Scientist: The target is an anti-sigma factor from a Verrucomicrobiae bacterium, possibly just one domain of it.

Target sequence: MNNEFEILSAFLESFEPEVSGRSAEPVSDADRDKIERFARGELGADERAAVAPMLAANENAMRVLLRALGKGA

Starting minibinder: SSRELAGRIMLSIIYLIEGLIAMIKNMDPEAVSLKALKRKERKILRYADMAIASAKKNGLKEKVKQIKEKRKELEEAFKKLLAEVEKAHN

Predicted structure:
């Protein structure tokens, strides 16, 4: 279990732009819903393509994903 | 900790690899350091191999196949970008 979350976290960290880093802006309710559906495999390819850059750019978006997958804090 | 939870995490990893491939295909070769890109490629492919090993350990045969396919696509995308970065920096 922890090994899988560690691998996922490593991929999320690999998205971080080396030049600018990530923002910490609040995630809108609409974006939160998209991320939660992403975690459940409920998105089509176009929707997944829109979510991945958000996860790369926003650390709060990453936290939503990790919590949706059961990595609580 | 069920096989079901591991399966959901592996699905998210597959989707993140899809996102990485798309991002790599859209990167500006002139804005990328060759050395940094080679390091990132090595790290990301290593994580993909770790995901394959973990999926095998959890008995997730479908996920193993899917991650292997995405790893191949990811490696091809990196190879193309590296070649373009080399041309841009001569």
């Amino acid at each position: 279990m922890n090994n899988e979350f560690e691998i996922l976290s490593a991929f999320l960290e690999s998205f971080e732009p080396e030049v600018s880093g990530r923002s910490a802006e609040p995630v809108s309710d609409a974006d939160r819903d998209k991320i939660e559906r992403f975690a459940r495999g409920e998105l089509g390819a176009d929707e997944r393509a829109a979510v991945a850059p958000m996860l790369a750019a926003n650390e709060n978006a990453m936290r939503v994903l990790l919590r949706a997958l059961g990595k609580g804090a | 900790s069920s096989r079901e939870l591991a399966g959901r995490i592996m699905l998210s990893i597959i989707y993140l690899i899809e996102g990485l491939i798309a991002m790599i295909k859209n990167m500006d070769p002139e804005a990328v350091s060759l050395k940094a890109l080679k390091r990132k490629e090595r790290k990301i492919l290593r994580y993909a191999d770790m995901a394959i090993a973990s999926a095998k350990k959890n008995g997730l045969k479908e996920k193993v196949k899917q991650i292997k396919e995405k790893r191949k696509e990811l490696e091809e995308a990196f190879k193309k970008l590296l070649a373009e970065v080399e041309k841009a920096h001569n």

Colleague: All structures here are computer models, and every binding effect is predicted from them rather than measured.

Scientist: On the binder's second helix, A36 grazes target E18, and Y47 rests on target A10 and F11. Does A36G/Y47G leave binding intact?

Colleague: Yes, predicted binding is essentially untouched, so we keep the starting design. G36 still grazes target E18, while G47 only brushes target I7 and F11. The tyrosine ring appears dispensable here.

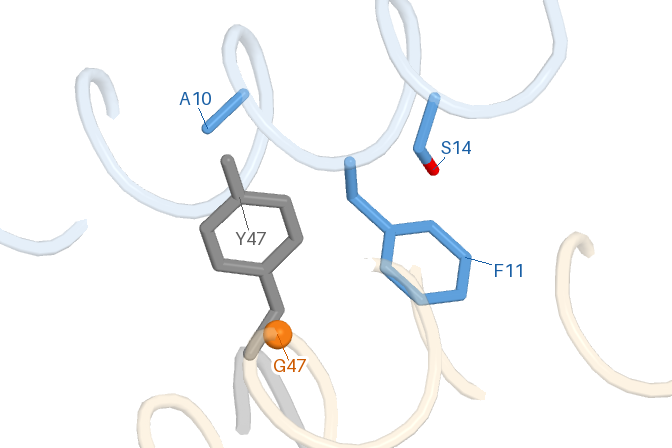
Y47G beside target A10, F11 and S14, with the old side chain gray, the new one orange and target residues blue. Each close-up shows one of several predicted models, with close polar atoms joined by dashes; some don't hold up in repeat predictions, and the text doesn't count them.

Scientist: Binder A6 touches target E4, Y15 lies against target F38 and R48, and K40 hydrogen-bonds to the target's S14 backbone. Before I order A6N/Y15M/K40H, does it hurt binding?

Colleague: Yes, predicted binding suffers badly, and no reliable bound arrangement emerges. Losing the ring or the lysine's reach could matter, but the three effects can't be separated.

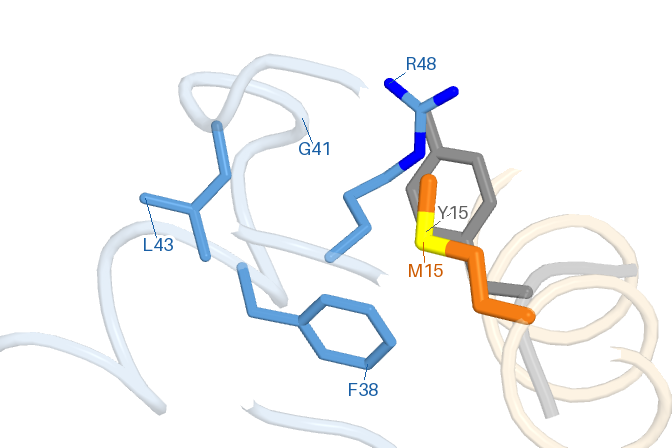
Y15M with target F38, G41, L43 and R48.

Scientist: Binder S12, on the first helix, skims target L8, F38, A39, L65 and L69, while N58 hydrogen-bonds to target E4. Does S12V/N58K disrupt association?

Colleague: No, association is predicted to improve, making this the best design so far. V12 nestles against target A39, L65 and L69, and K58 forms a salt bridge with target E4. Valine plausibly suits that oily patch better than polar serine, and lysine complements the acid, though either could account for the gain.

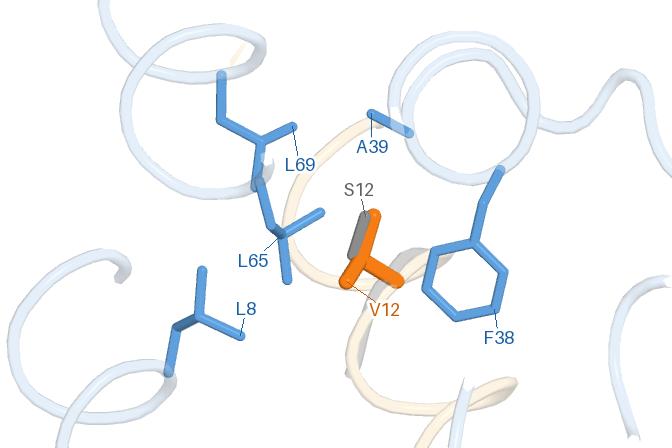
S12V among target L8, F38, A39, L65 and L69.

Scientist: Binder I13 contacts target I7, L8 and F11, G19 barely reaches target A52, and Y47 covers target A10 and F11. Does adding I13T/G19M/Y47W leave binding intact?

Colleague: No, it severely impairs predicted binding. M19 reaches target F11, A52 and P53, and W47 adds a hydrogen bond to the target's I7 backbone, but T13 only grazes target I7 and L8. Lost hydrophobic packing at 13 may outweigh the additions, or the larger residues may crowd the interface.

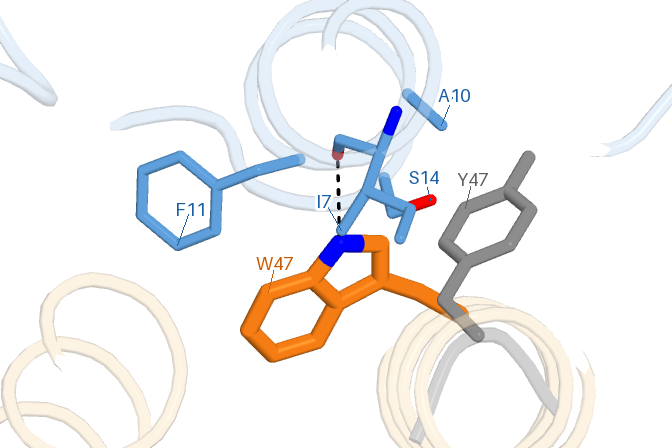
Y47W with target I7, A10, F11 and S14.

Scientist: Binder A6 meets target E4, I9 sits against target E4, F5 and L8, and L16 against target L12, F15 and F38. Would A6N/I9L/L16W hurt binding?

Colleague: Yes, heavily in the prediction, which settles on no convincing complex. Tryptophan may be too big for position 16, but A6N also appeared in an earlier poor variant, so the cause is unclear.

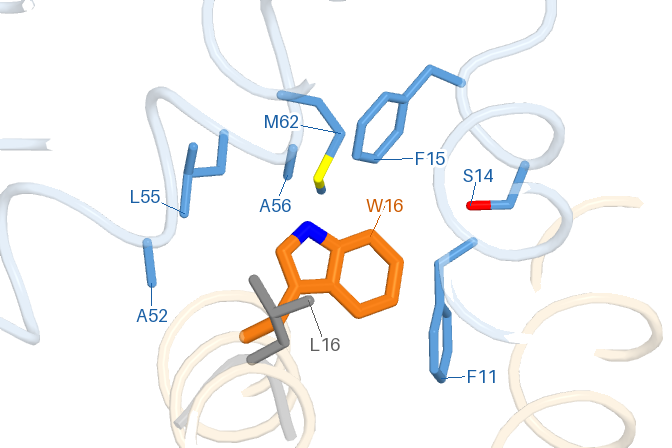
L16W with nearby target residues, including F11, F15, L55 and M62.

Scientist: Does I9R alone, replacing that same isoleucine against target E4, F5 and L8, disrupt association?

Colleague: No, modelled association is promoted, and this becomes the best design so far. R9 lies along target E4, F5 and L69, forms a salt bridge with E4 and hydrogen-bonds to the L69 backbone. Arginine probably works because its long stem packs while its charged tip finds polar partners. Elsewhere, binder S54 loses its hydrogen bond to target E4.

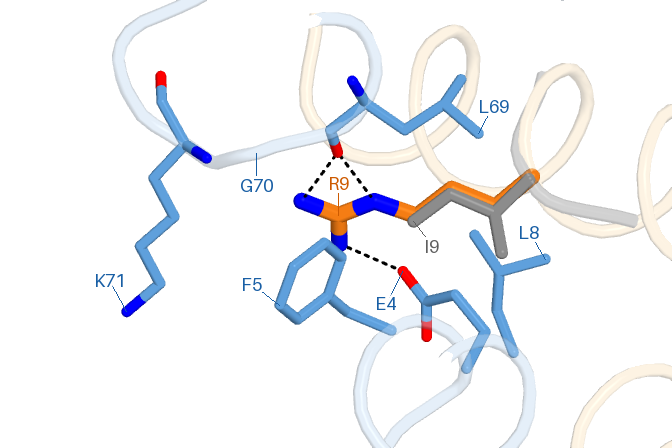
I9R with target E4, F5, L8 and L69.

Scientist: Back to binder L16, among target L12, F15 and F38. Does L16F leave binding intact?

Colleague: No, predicted binding falls sharply. The ring touches target L8, F11, L12, F38, L55 and L65, but leaves F15, and binder K40 loses a salt bridge with target E18. Extra bulk may shift how the binder sits, so touching more residues needn't mean fitting better.

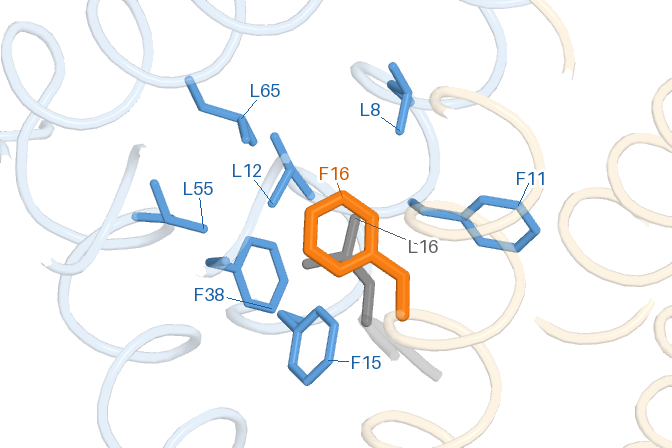
L16F among target L8, F11, L12, F15, F38, L55 and L65.

Scientist: Binder R9 holds target E4 and L69, and Y47 rests on target A10 and F11. Before I order R9V/Y47D, does it hurt binding?

Colleague: Yes, binding is expected to suffer. V9 touches target E4, F5 and L8 without the salt bridge or backbone bond, and D47 keeps only target F11. Since removing the tyrosine was tolerated earlier, I suspect the lost arginine, though a charge beside F11 could also cost something.

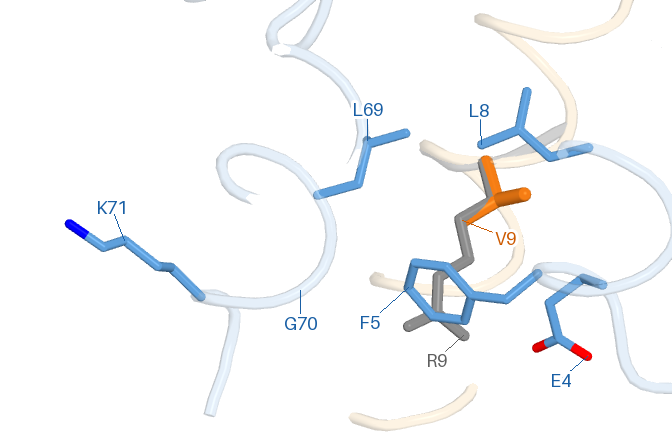
R9V with target E4, F5, L8 and L69.

Scientist: Does R9Y, replacing only that arginine anchored to target E4 and L69, disrupt association?

Colleague: Yes, predicted association is strongly disrupted. Y9 packs against target E4, F5, L8 and L69 but makes neither of arginine's polar links. Packing alone apparently can't replace them.

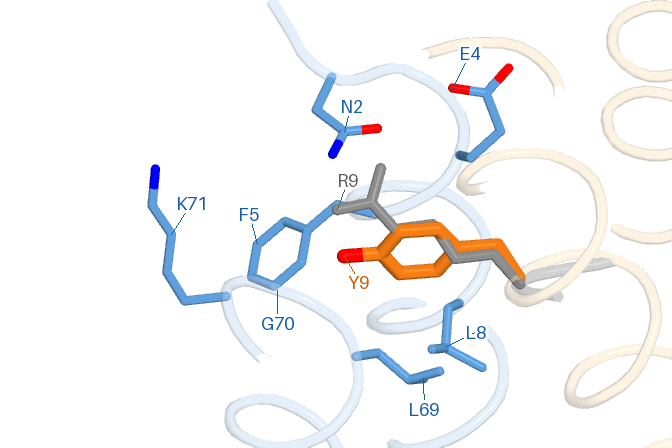
R9Y with target E4, F5, L8 and L69.

Scientist: Binder V12 sits among target L8, A39, L65 and L69. K40 bonds to the target's S14 and E16 backbone and pairs with target E18. Does V12F/K40T leave binding intact?

Colleague: No, the prediction is far worse, with no dependable binding position. Phenylalanine may overfill valine's niche, and threonine lacks lysine's reach and charge. Either could be responsible.

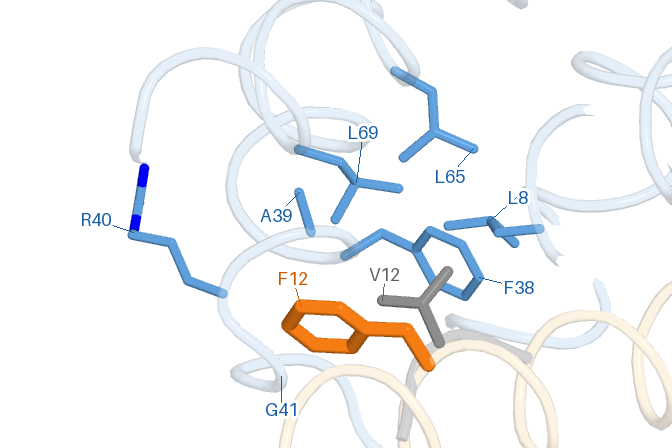
V12F among target L8, F38, A39, L65 and L69.

Scientist: The binder's own E18 forms a salt bridge with target R48. Would E18Q hurt binding?

Colleague: Yes, predicted binding suffers greatly. Q18 hardly touches target R48, and binder R8 slips off target A39 and L69. Glutamine is nearly glutamate's shape but neutral, which points to the charge as the important feature.

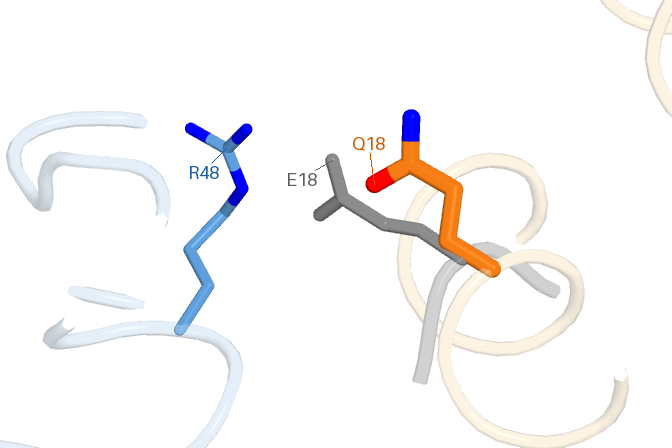
E18Q opposite target R48.

Scientist: Binder M10, in the first helix, leans on target E4. Does M10P disrupt association?

Colleague: Yes, severely, according to the model. P10 still touches target E4, but binder A6 loses that contact and R8 leaves target A39 and L69. Proline can't donate a backbone hydrogen bond, so it probably distorts the helix carrying much of the interface.

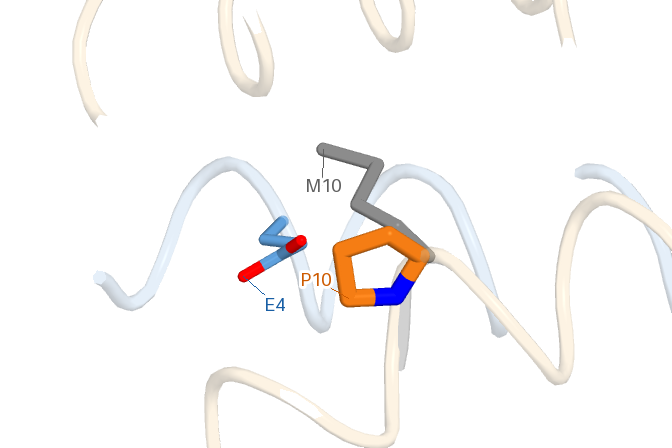
M10P beside target E4.

Scientist: Binder L11 just brushes target G41, A48 brushes target F11, and S54 brushes target E4 and I7. Does L11M/A48I/S54E leave binding intact?

Colleague: Yes, and it improves predicted binding, so all three mutations join the best design so far. M11 settles onto target G41, I48 onto target F11, and E54 onto target N3, E4 and I7. Closing small gaps is a plausible explanation, although E54 puts a like charge near target E4 and may not itself help.

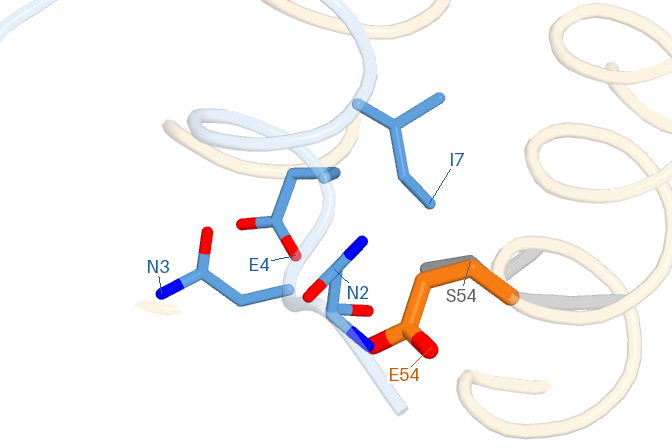
S54E with target N2, N3, E4 and I7.

Scientist: Binder Y47 lies on target A10 and F11, and A51 barely meets target I7. Before I order Y47M/A51Y, does it hurt binding?

Colleague: Yes, predicted binding drops steeply, and the model finds no trustworthy fit. Position 47 tolerated glycine earlier, so crowding by tyrosine at 51 is my guess, but neither mutation is isolated.

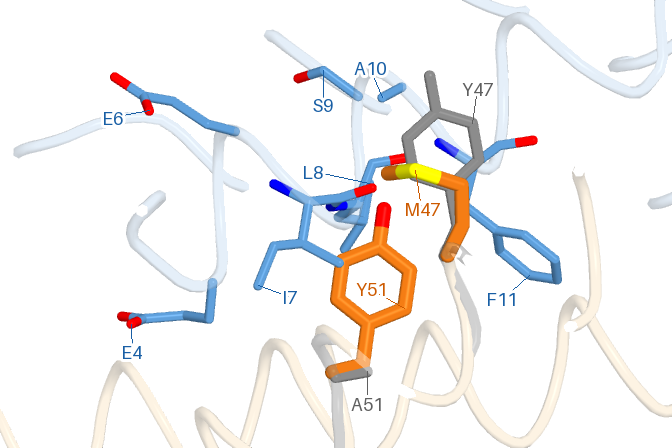
Y47M/A51Y laid onto the earlier design's pose, near target I7, A10 and F11.

Scientist: Does E18Y, at the binder glutamate paired with target R48, disrupt association?

Colleague: Yes, association is predicted to be badly disrupted, with no credible docked structure. Tyrosine can stack against arginine, but like glutamine it is uncharged, which again suggests this site needs an acid.

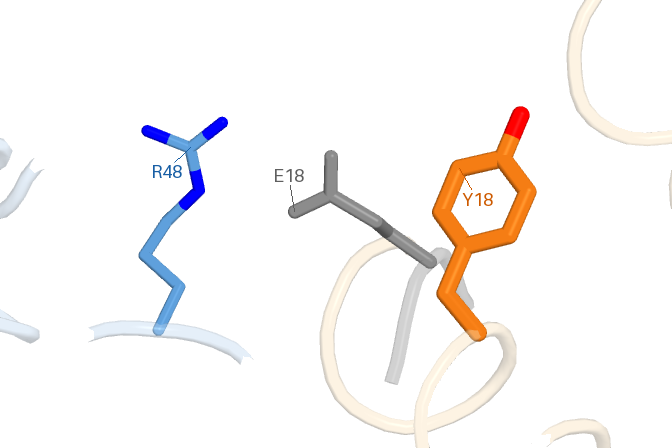
E18Y laid onto the earlier design's pose, opposite target R48.

Scientist: Binder R9 contacts target E4, F5, L8 and L69, and E54 meets target N3, E4 and I7. Does R9I/E54V leave binding intact?

Colleague: No, it greatly impairs predicted binding. I9 keeps target E4, F5 and L8 but loses L69 and both polar links, while V54 retains target E4 and I7. Removing the like charge doesn't compensate. The earlier single mutations at 9 make the missing arginine the likely cause.

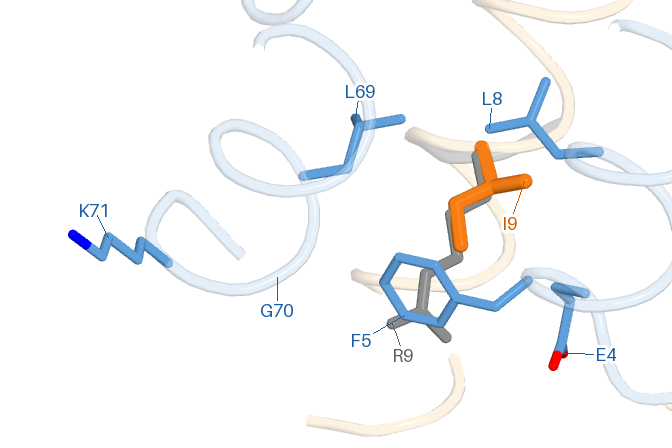
R9I with target E4, F5, L8 and L69.

Scientist: Which design comes out best overall?

Colleague: The one carrying I9R/L11M/S12V/A48I/S54E/N58K, predicted to bind far better than the start.

Final sequence: SSRELAGRRMMVIIYLIEGLIAMIKNMDPEAVSLKALKRKERKILRYIDMAIAEAKKKGLKEKVKQIKEKRKELEEAFKKLLAEVEKAHN

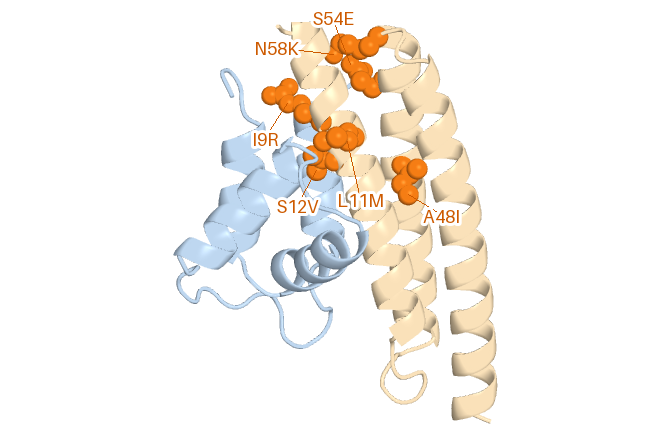
The final complex, with the target pale blue, the binder pale orange and side chains that differ from the start as orange spheres.

Scientist: So what does this target want from a binder?

Colleague: The predictions favor an unbroken first helix with moderately sized hydrophobic residues between charged anchors. The clearest preferences are arginine at binder position 9, engaging target E4 and the L69 backbone, glutamate at 18, facing target R48, and leucine rather than an aromatic at 16.

Binder V12, I13, Y15, I17 and L20 cover the hydrophobic surface around target L8, F11, F15, F38 and L69, with M11 on target G41. On the second helix, K40 holds the target's S14 and E16 backbone, I48 meets target F11, and K58 pairs with target E4. Evidence for these comes only from combined mutations or modelled contacts, and Y47 looks less essential.

Avoid neutral replacements at 9 or 18, phenylalanine at 16 and proline at 10, and be wary of large rings at 12 or 51.